Designing an antibody Fv against a DUF7683 domain

A loop phenylalanine, set between a proline and an aspartate, is the landmark of this site on the DUF7683 domain-containing protein from Mycobacteriaceae. The structures and binding effects described here may be plausible, but all are computed, not measured.

Target: MLSWWLQGFDRTTERLVQETHLPRLTVAAIRAILNVDDDIPVEPFDFDIPNLDAVRALAAYADEPAAIDETLIYQLGCYEAS

Starting Fv: VH: QVQLQQSGPELVRPGASVKMSCKASGYTFTNLSMHWVKQRPGQALEWIGMIIVDWDYTTLNQKFRGKATLNVDKSSNTAYMQLSSLTSEDSAVYYCARYFLLKYYWGQGTTLTVSS VL: DIQMTQSPASLSASVGETVTITCRASENIDKMLTWYQQKQGKSPQLLVYNADDLAEGVPSRFSGSGSGTQFSLKINSLQPEDFGGYFCQHKHPSGTTFGGGTKLEVK

The two are predicted to dock like this:
């Protein structure tokens, strides 16, 4: 089972300090929001998210509004259920 | 602290193959991409490719397809790169590097000399 | 593929001078650009990431700026240890692109 998460990292410590589940996120949406070519798989990558508009667009796939902190570096990550 | 320890220098003949290693310590080897980079003397860095450990996903710069092969051994936290059909153009320093949060953490480099 | 054009390729300067090195991306990369210093025979050392975030332990005389397609690394009041190589880097899902490098030499 694949699970998509919006992950916020502290710039100095590099620790994960914010994590939001994106249960409705689809591969098509990832490709559109992050400009990922069709021949690149999306599941293996921890995508660095390039700007706040992209963070906001991904966050719309959460069940509840995520607090977006502009002091963090955001990634989109995929977990595989064990 | 993240550390990448690369194998020692190699002197090889044209036409041979070589396999170099990159051992990671100070973090879990999984869930991370390992990259390989070439630098000939006095020249810019060239990205060779990467392997994403938990997904067994490998991608190479088109220039290095058929030249480089990337592998990992999760049990020893060691990444490997094999270079085949060596020529003098392959003489360079080769770095392994871990990518995280917009930046690379570099190994010390492995010097390859291809000489007849 | 995204191209990175770095200039100048070489630069001579004296201790105490201020220098600027530039990288241009062929398309918008927002602030996703990182600068490294590389001494001859050594691994690269991180200077600046995310265009303008100074790495831990890097002297404040180093600064980065830019977004979109134009980026600069500025070194104020050069010190003897600042001479060496510099290059920029951008990573995208299809691979990583490096700037061509700048060799900073003492005049």
């Amino acid at each position: 089972m694949l699970s998509w998460w919006l992950q916020g990292f502290d710039r100095t410590t590099e620790r994960l300090v914010q994590e939001t589940h994106l249960p409705r996120l689809t591969v098509a949406a990832i490709r559109a929001i992050l400009n990922v070519d069709d021949d690149i798989p999306v599941e293996p990558f921890d995508f660095d998210i390039p700007n706040l508009d992209a963070v906001r667009a991904l966050a719309a796939y959460a069940d509840e509004p995520a607090a977006i902190d502009e002091t963090l570096i955001y990634q989109l990550g995929c977990y595989e259920a064990s | 602290q993240v550390q990448l320890q690369q194998s020692g220098p190699e002197l090889v003949r044209p036409g041979a193959s070589v396999k170099m290693s990159c051992k990671a310590s100070g973090y879990t080897f999984t869930n991370l991409s390992m990259h390989w980079v070439k630098q000939r003397p006095g020249q810019a860095l060239e990205w060779i490719g990467m392997i994403i450990v938990d997904w067994d996903y490998t991608t190479l710069n088109q220039k290095f397809r058929g030249k480089a092969t990337l592998n990992v051994d999760k049990s020893s936290n060691t990444a490997y790169m094999q270079l085949s059909s060596l020529t003098s153009e392959d003489s360079a320093v080769y770095y392994c590097a871990r990518y995280f949060l917009l930046k690379y953490y570099w190994g010390q480099g492995t010097t390859l000399t291809v000489s007849s | 593929d995204i191209q990175m054009t770095q200039s100048p390729a070489s630069l001579s300067a004296s201790v105490g001078e201020t220098v600027t090195i530039t990288c241009r991306a062929s398309e918008n990369i927002d602030k996703m650009l990182t600068w490294y210093q590389q001494k001859q025979g050594k691994s690269p050392q991180l200077l600046v990431y995310n265009a303008d975030d100074l790495a831990e332990g890097v002297p404040s005389r180093f600064s980065g700026s830019g977004s979109g397609t134009q980026f600069s690394l500025k070194i104020n009041s050069l010190q003897p240890e600042d001479f060496g190589g510099y290059f920029c880097q951008h990573k995208h899902p299809s691979g990583t692109t490096f700037g061509g490098g700048t060799k900073l030499e003492v005049k």

Numbering is sequential along each chain, not by an antibody scheme. Each trial alters the baseline, the best design so far, and its replacements are kept only where stated.

Q: Trial 1 combines heavy-chain p.Asn31Lys and p.Lys103Arg with light-chain p.Asp30Tyr and p.Leu33Val. The old asparagine grazes target Asp46, the lysine pairs with Glu14, the aspartate meets Pro50 and Asn51, and the leucine has no steady contact. What happens?

A: Predicted binding is improved, and all four enter the baseline. The arginine keeps the salt bridge and adds a hydrogen bond to the target's Arg11 backbone, while the tyrosine lies against Pro50 and Asn51. Either may help; the new lysine and valine make little or no contact.

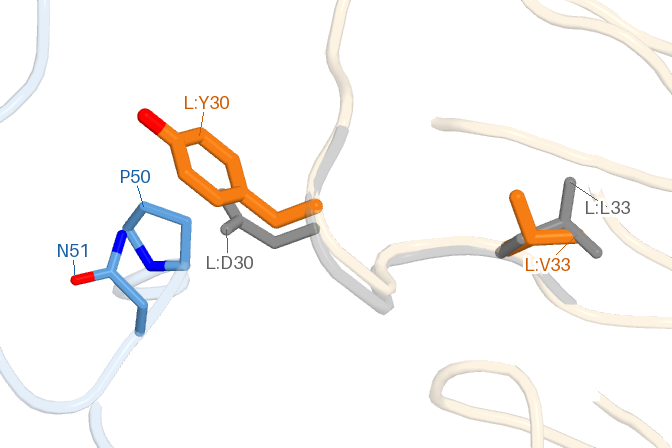
Light-chain p.Asp30Tyr and p.Leu33Val with target Pro50 and Asn51, showing old side chains in gray, new ones in orange and target residues in blue. These views use one predicted model apiece and draw its polar contacts as dashes; the text goes by what most predictions agree on, which may be fewer bonds.

Q: Trial 2 makes heavy-chain p.Ser33Glu and light-chain p.Met32Phe. The serine has no steady partner, and the methionine rests on target Pro50. How does the pair fare?

A: It comes out ahead in the prediction and is kept. The phenylalanine spans target Asp48, Ile49 and Pro50, suggesting that a broad ring suits this loop. The glutamate only brushes Phe45. Elsewhere, heavy-chain Phe29 gains target Phe9 and Leu16.

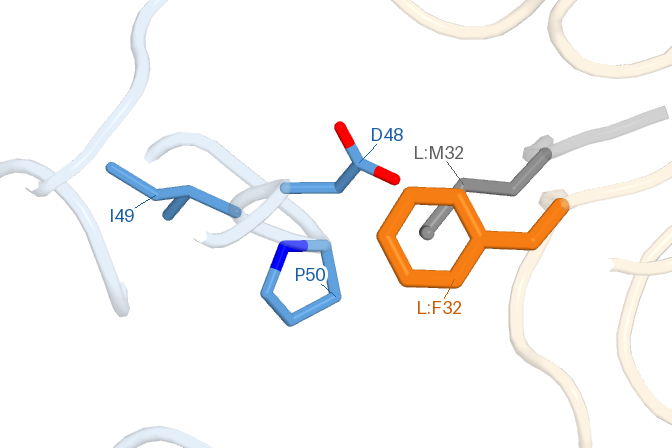
Light-chain p.Met32Phe with target Asp48, Ile49 and Pro50.

Q: Trial 3 tries heavy-chain p.Thr30Arg and light-chain p.Pro93Gly. The threonine touches target Phe9, and the proline sits against Ile40, Phe45 and Phe47. What follows?

A: Predicted affinity falls. The arginine gains a salt bridge to target Glu19, but glycine scarcely reaches Phe45. Uncovering that hydrophobic cluster probably costs more than the charge pair returns.

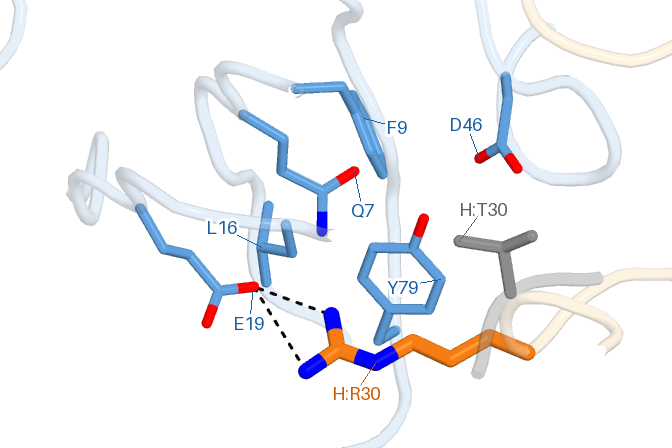
Heavy-chain p.Thr30Arg with target Phe9, Glu19 and Tyr79.

Q: Trial 4 makes heavy-chain p.Leu101Val and p.Tyr105Phe. The leucine contacts target Phe9, Glu14, Ile73 and Gln75, and the tyrosine hydrogen-bonds to Glu14. What is the effect?

A: The variant underperforms in silico. The shorter valine reaches only Phe9 and Ile73, and phenylalanine lacks the hydroxyl for Glu14. Both losses plausibly contribute.

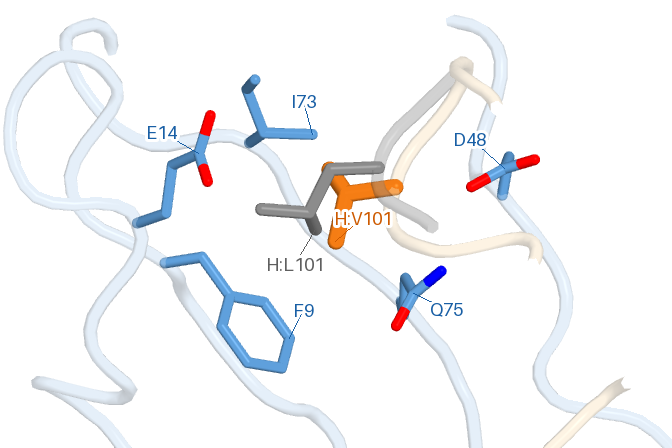
Heavy-chain p.Leu101Val with target Phe9, Glu14, Ile73 and Gln75.

Q: Trial 5 pairs heavy-chain p.Tyr57Glu with p.Leu101Thr. The tyrosine covers target Pro41, Pro44 and Phe45, and the leucine has the same four partners. How does this compare?

A: Predicted binding is greatly reduced. Glutamate retains only Pro44, and threonine only Phe9 and Ile73. Besides losing nonpolar surface, the binder brings negative charge toward an already acidic loop, which is probably unfavorable.

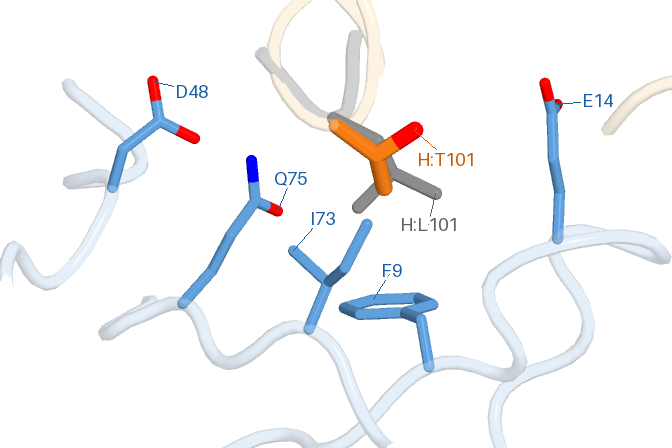
Heavy-chain p.Leu101Thr with target Phe9, Glu14, Ile73 and Gln75.

Q: Trial 6 introduces heavy-chain p.Phe29Leu and p.Tyr105Pro. The phenylalanine lies on target Phe9 and Leu16, and the tyrosine bonds to Glu14. What results?

A: Predicted affinity falls sharply. Neither new residue holds a target contact. Leucine seems to lack the ring's reach, and proline may also distort the binder's loop.

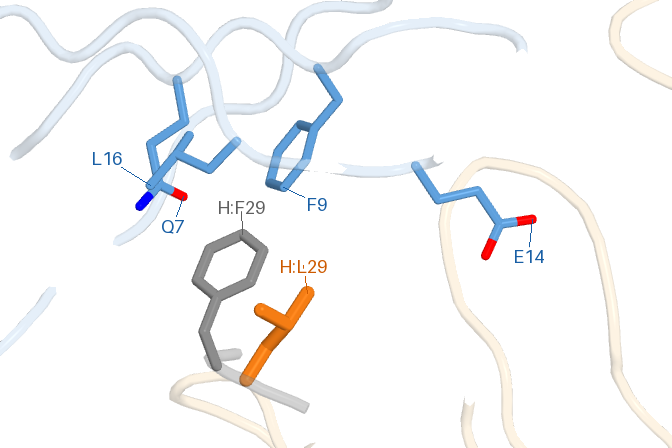
Heavy-chain p.Phe29Leu with target Phe9 and Leu16.

Q: Trial 7 revisits those two residues with heavy-chain p.Phe29Ile and p.Tyr105Trp, adding light-chain p.Asp53Lys and p.Pro93His. The aspartate pairs with target Arg11, and the proline covers the hydrophobic cluster. Where does this land?

A: Far behind in the prediction, and in a different pose. Histidine makes several hydrogen bonds along target residues 43 to 46, but isoleucine and lysine have no steady partners, and tryptophan touches Glu14 without bonding. The new bonds apparently cannot compensate, though the rearrangement obscures individual effects.

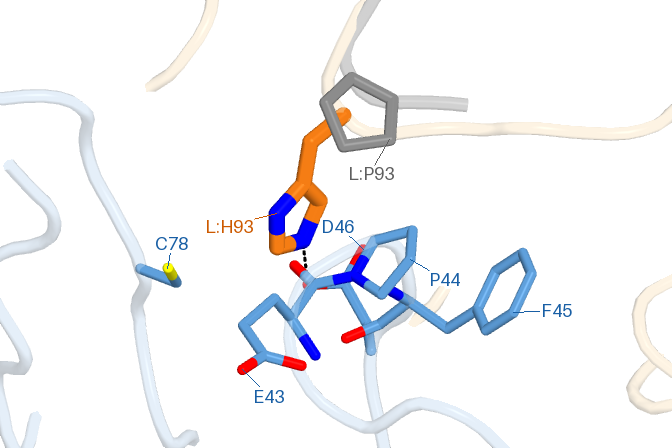
Light-chain p.Pro93His with target Glu43 to Asp46 and Cys78, the old binder laid onto the new pose.

Q: Trial 8 combines heavy-chain p.Ile52Ser, p.Leu102Asp and p.Tyr105Phe with light-chain p.Tyr30Trp. In order, the old residues touch target Pro44 and Phe45; Asp48 and Ile73; Glu14; and Pro50. What happens?

A: The design underperforms badly in silico. Serine trades packing for a bond to the Pro44 backbone, phenylalanine loses Glu14, and tryptophan stays on Pro50. The new aspartate sits near target Asp48, so repulsion likely compounds the lost contacts.

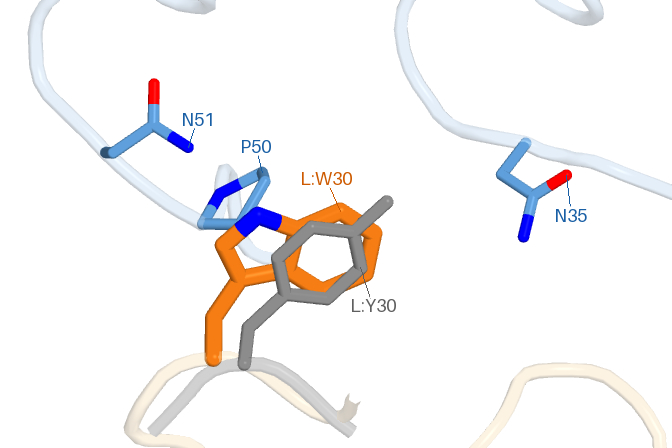
Light-chain p.Tyr30Trp with target Asn35, Pro50 and Asn51.

Q: Trial 9 makes heavy-chain p.Leu102Val and light-chain p.Tyr49Ile. Both old residues lean on target Ile73, and the leucine also meets Asp48. What is the outcome?

A: Predicted binding is reduced. Valine keeps Asp48, adding a backbone hydrogen bond, but leaves Ile73, which the new isoleucine only skims. Poorer cover of this nonpolar residue is a likely cause.

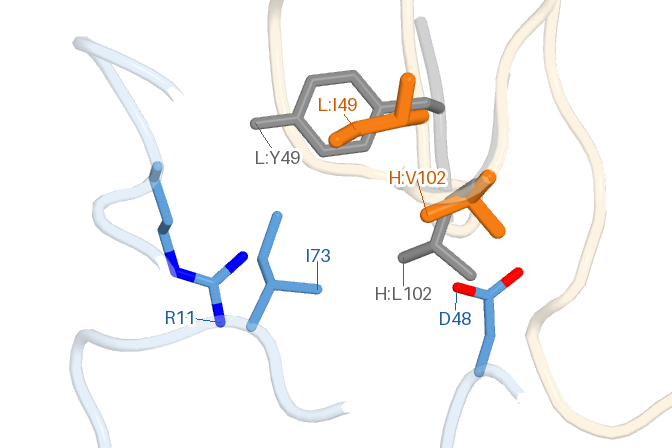
Heavy-chain p.Leu102Val and light-chain p.Tyr49Ile with target Arg11, Asp48 and Ile73.

Q: Trial 10 makes heavy-chain p.Phe29Ile, p.Lys31Tyr, p.Phe100Val and p.Leu101Phe. The lysine now pairs with target Asp46 and bonds to the backbone of Glu43, Pro44, Phe45 and Cys78; the other three share Phe9. How does the set fare?

A: It comes out far behind in the prediction. No reliable pose emerges, so contacts cannot explain the result. Disturbing the lysine's network and the Phe9 packing together is one possible reason.

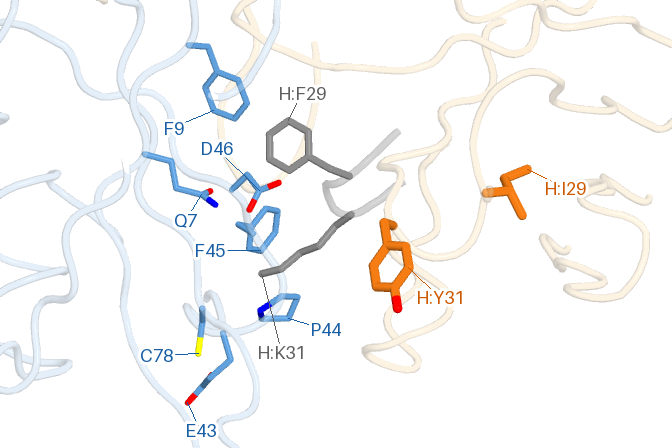
Heavy-chain p.Lys31Tyr and p.Phe29Ile, laid onto the earlier pose, with target Phe9, Glu43 to Asp46 and Cys78.

Q: Trial 11 tries heavy-chain p.Thr30Gly and light-chain p.Asp53Leu. The threonine touches target Phe9, and the aspartate forms a salt bridge with Arg11. What follows?

A: Predicted affinity rises, and both join the baseline. Leucine lies against Arg11 in place of the charge pair. Glycine contacts little, but neighboring heavy-chain Lys31 gains packing with target Phe45 and Tyr79, and heavy-chain Leu101 adds a backbone hydrogen bond to target Gln75. Glycine's flexibility may let its loop settle closer.

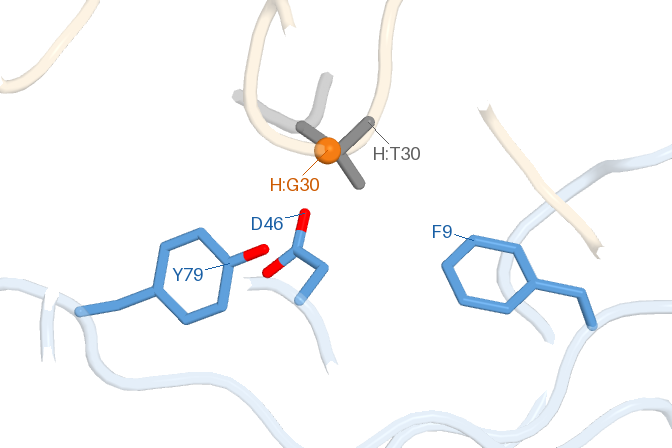
Heavy-chain p.Thr30Gly with target Phe9, Asp46 and Tyr79.

Q: Trial 12 pairs heavy-chain p.Leu102Tyr with light-chain p.Ser94Phe. The leucine contacts target Asp48 and Ile73, and the serine grazes Ile40. What is the effect?

A: Predicted binding is much reduced. Yet tyrosine keeps both partners and adds hydrogen bonds, and phenylalanine rests on Ile40, so the local contacts do not explain it. The added bulk may displace other residues, since heavy-chain Lys31 and Leu101 both lose contacts.

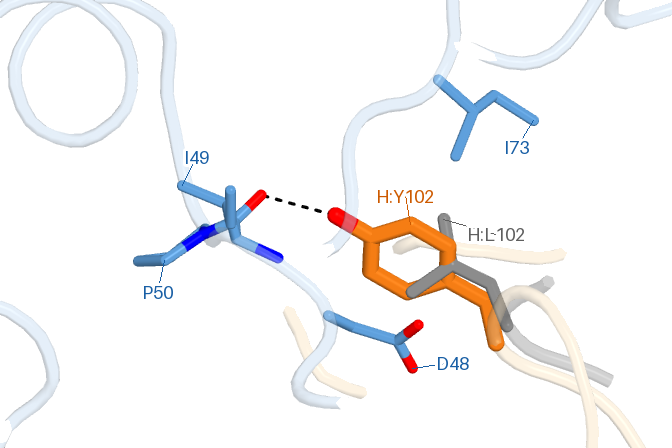
Heavy-chain p.Leu102Tyr with target Asp48, Ile49 and Ile73.

Q: Trial 13 makes heavy-chain p.Tyr105Trp and light-chain p.Pro93Arg. The tyrosine bonds to target Glu14, and the proline covers Ile40, Phe45 and Phe47. How does this compare?

A: Predicted affinity falls steeply. The pose shifts, both new residues make only glancing contact, and heavy-chain Phe29 leaves target Phe9, Arg15 and Leu16. A long, charged arginine is probably a poor match for the hydrophobic cluster.

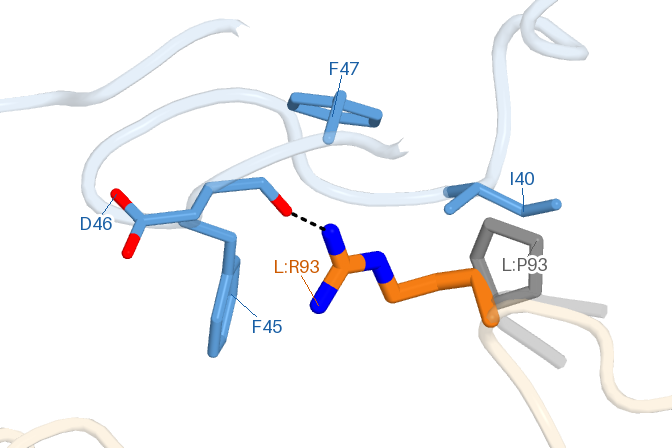
Light-chain p.Pro93Arg with target Ile40, Phe45, Asp46 and Phe47.

Q: Trial 14 combines heavy-chain p.Gly30Ala with light-chain p.Pro93Lys. The glycine brushes target Asp46 and Tyr79, and the proline covers the same cluster. What results?

A: The variant underperforms by a wide margin in silico. In a shifted pose, alanine has no steady contact, while the new lysine pairs with Asp46 and meets Pro44 and Cys78. It abandons the cluster and may compete with heavy-chain Lys31, which loses contacts on that loop.

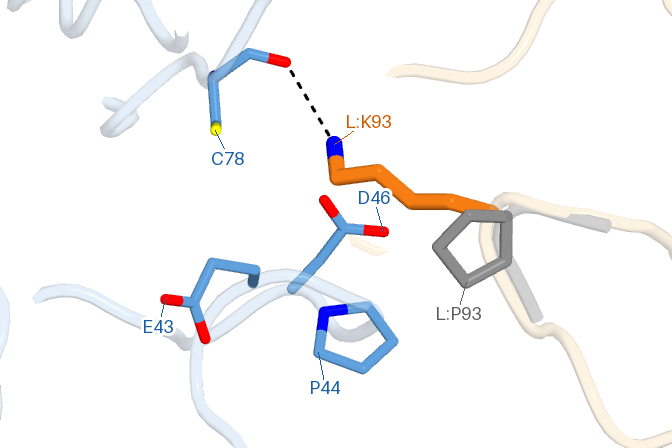
Light-chain p.Pro93Lys with target Pro44, Asp46 and Cys78, the old binder laid onto the new pose.

Q: Trial 15 introduces heavy-chain p.Tyr99Thr and p.Phe100Tyr. The old tyrosine hydrogen-bonds to target Asp48, and the phenylalanine lies on Phe9 and Gln75. What happens?

A: Predicted binding is strongly reduced. Threonine loses Asp48, and the new tyrosine turns to Glu14, bonding to its backbone. That bond seems a poor exchange for the original rings' contacts.

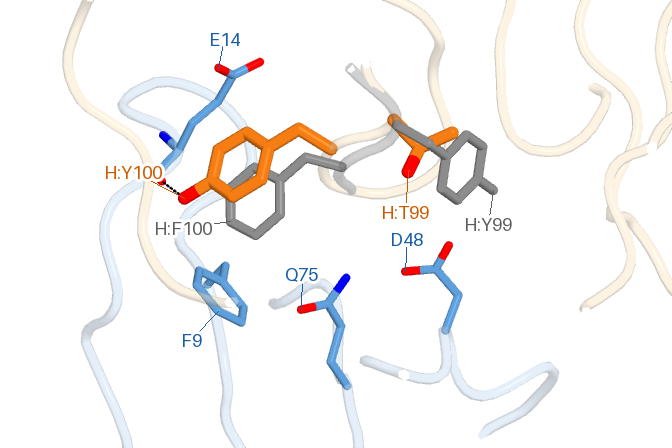
Heavy-chain p.Phe100Tyr and p.Tyr99Thr with target Phe9, Glu14, Asp48 and Gln75.

Q: Trial 16 changes the same residues, with the same partners, through heavy-chain p.Tyr99Asn and p.Phe100Met. Where does it land?

A: It comes out behind in the prediction. Asparagine loses target Asp48, and methionine merely grazes Glu14. Light-chain Lys91 picks up a salt bridge to target Asp48, which may soften the loss.

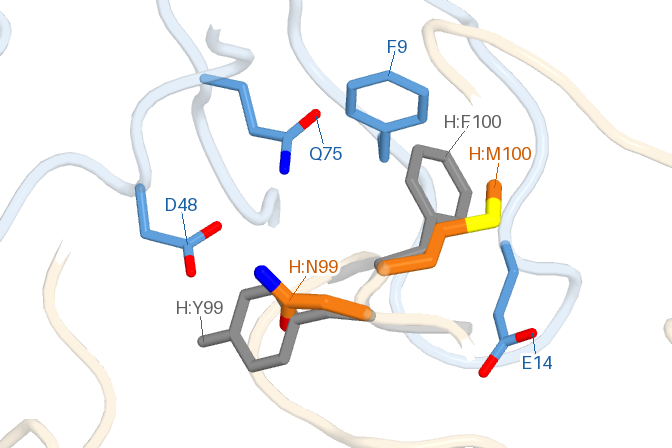
Heavy-chain p.Phe100Met and p.Tyr99Asn with target Phe9, Glu14, Asp48 and Gln75.

Q: Trial 17 tries heavy-chain p.Phe29Trp and light-chain p.Phe32Tyr. The first ring touches target Phe9, Arg15 and Leu16, and the second Asp48, Ile49 and Pro50. What is the outcome?

A: Predicted affinity falls. Tryptophan loses Arg15, while tyrosine bonds to the Asp48 backbone but loses Ile49. Phenylalanine's smaller, nonpolar ring may fit better at one or both positions.

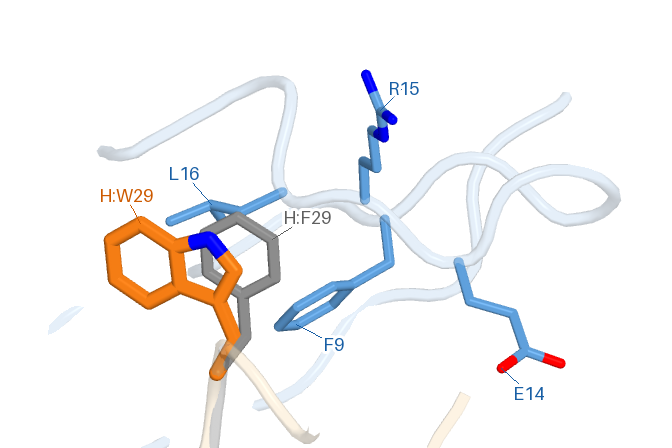
Heavy-chain p.Phe29Trp with target Phe9, Arg15 and Leu16.

Q: Trial 18 makes heavy-chain p.Lys31Asn and p.Trp55Tyr. The lysine engages target Glu43 to Asp46, Cys78 and Tyr79, and the tryptophan covers Leu2, Glu43 and Pro44. How does the pair fare?

A: It underperforms in silico. Asparagine keeps only a bond to the Pro44 backbone, and tyrosine bonds to the Glu43 backbone but loses Leu2. A short, neutral amide probably cannot replace lysine's charged tip among the carbonyls and Asp46.

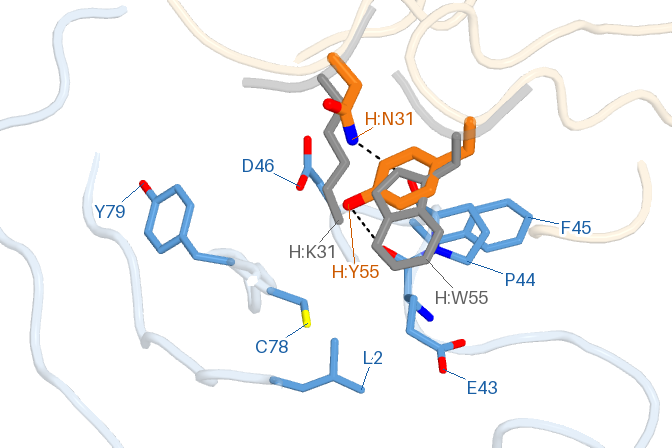
Heavy-chain p.Lys31Asn and p.Trp55Tyr with target Leu2, Glu43 to Asp46, Cys78 and Tyr79.

The best design is that of trial 11, far ahead of the start in the prediction and with a confidently modelled interface. It carries heavy-chain p.Thr30Gly, p.Asn31Lys, p.Ser33Glu and p.Lys103Arg, and light-chain p.Asp30Tyr, p.Met32Phe, p.Leu33Val and p.Asp53Leu.

Final Fv: VH: QVQLQQSGPELVRPGASVKMSCKASGYTFGKLEMHWVKQRPGQALEWIGMIIVDWDYTTLNQKFRGKATLNVDKSSNTAYMQLSSLTSEDSAVYYCARYFLLRYYWGQGTTLTVSS VL: DIQMTQSPASLSASVGETVTITCRASENIYKFVTWYQQKQGKSPQLLVYNADLLAEGVPSRFSGSGSGTQFSLKINSLQPEDFGGYFCQHKHPSGTTFGGGTKLEVK

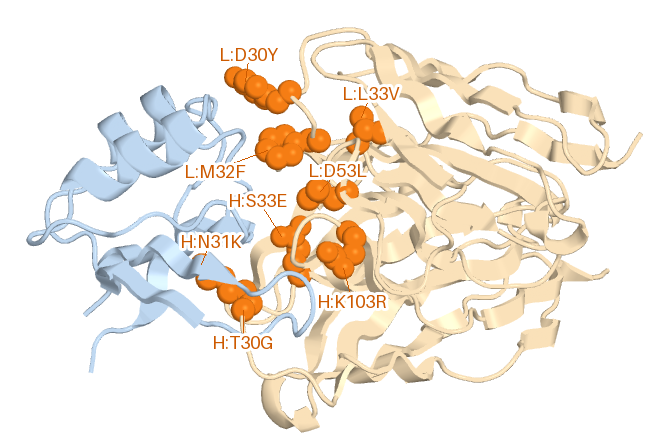
The final complex, with the target pale blue, the binder pale orange and side chains that differ from the start as orange spheres.

Because no replacement is tested alone, preferences at single positions are inferences. Around target Phe45, the predictions favor heavy-chain Lys31 for the backbone carbonyls and Asp46, with a flexible Gly30 beside it. Nonpolar cover comes from heavy-chain Ile52, Trp55 and Tyr57 and the compact light-chain Pro93.

Across target Phe9 and Ile73, they favor phenylalanines at heavy-chain 29 and 100 and leucines at 101 and 102. Target Glu14 suits the charge of heavy-chain Arg103 and the hydroxyl of heavy-chain Tyr105. Target Asp48 to Pro50 suits a hydrogen-bonding heavy-chain Tyr99 and the rings of light-chain Tyr30 and Phe32.

The predictions disfavor shortening those leucines, enlarging rings that already fit, placing acids at heavy-chain 57 or 102, and replacing heavy-chain Tyr105 or light-chain Pro93. They generally favor keeping fitted packing over trading it for a new hydrogen bond or salt bridge.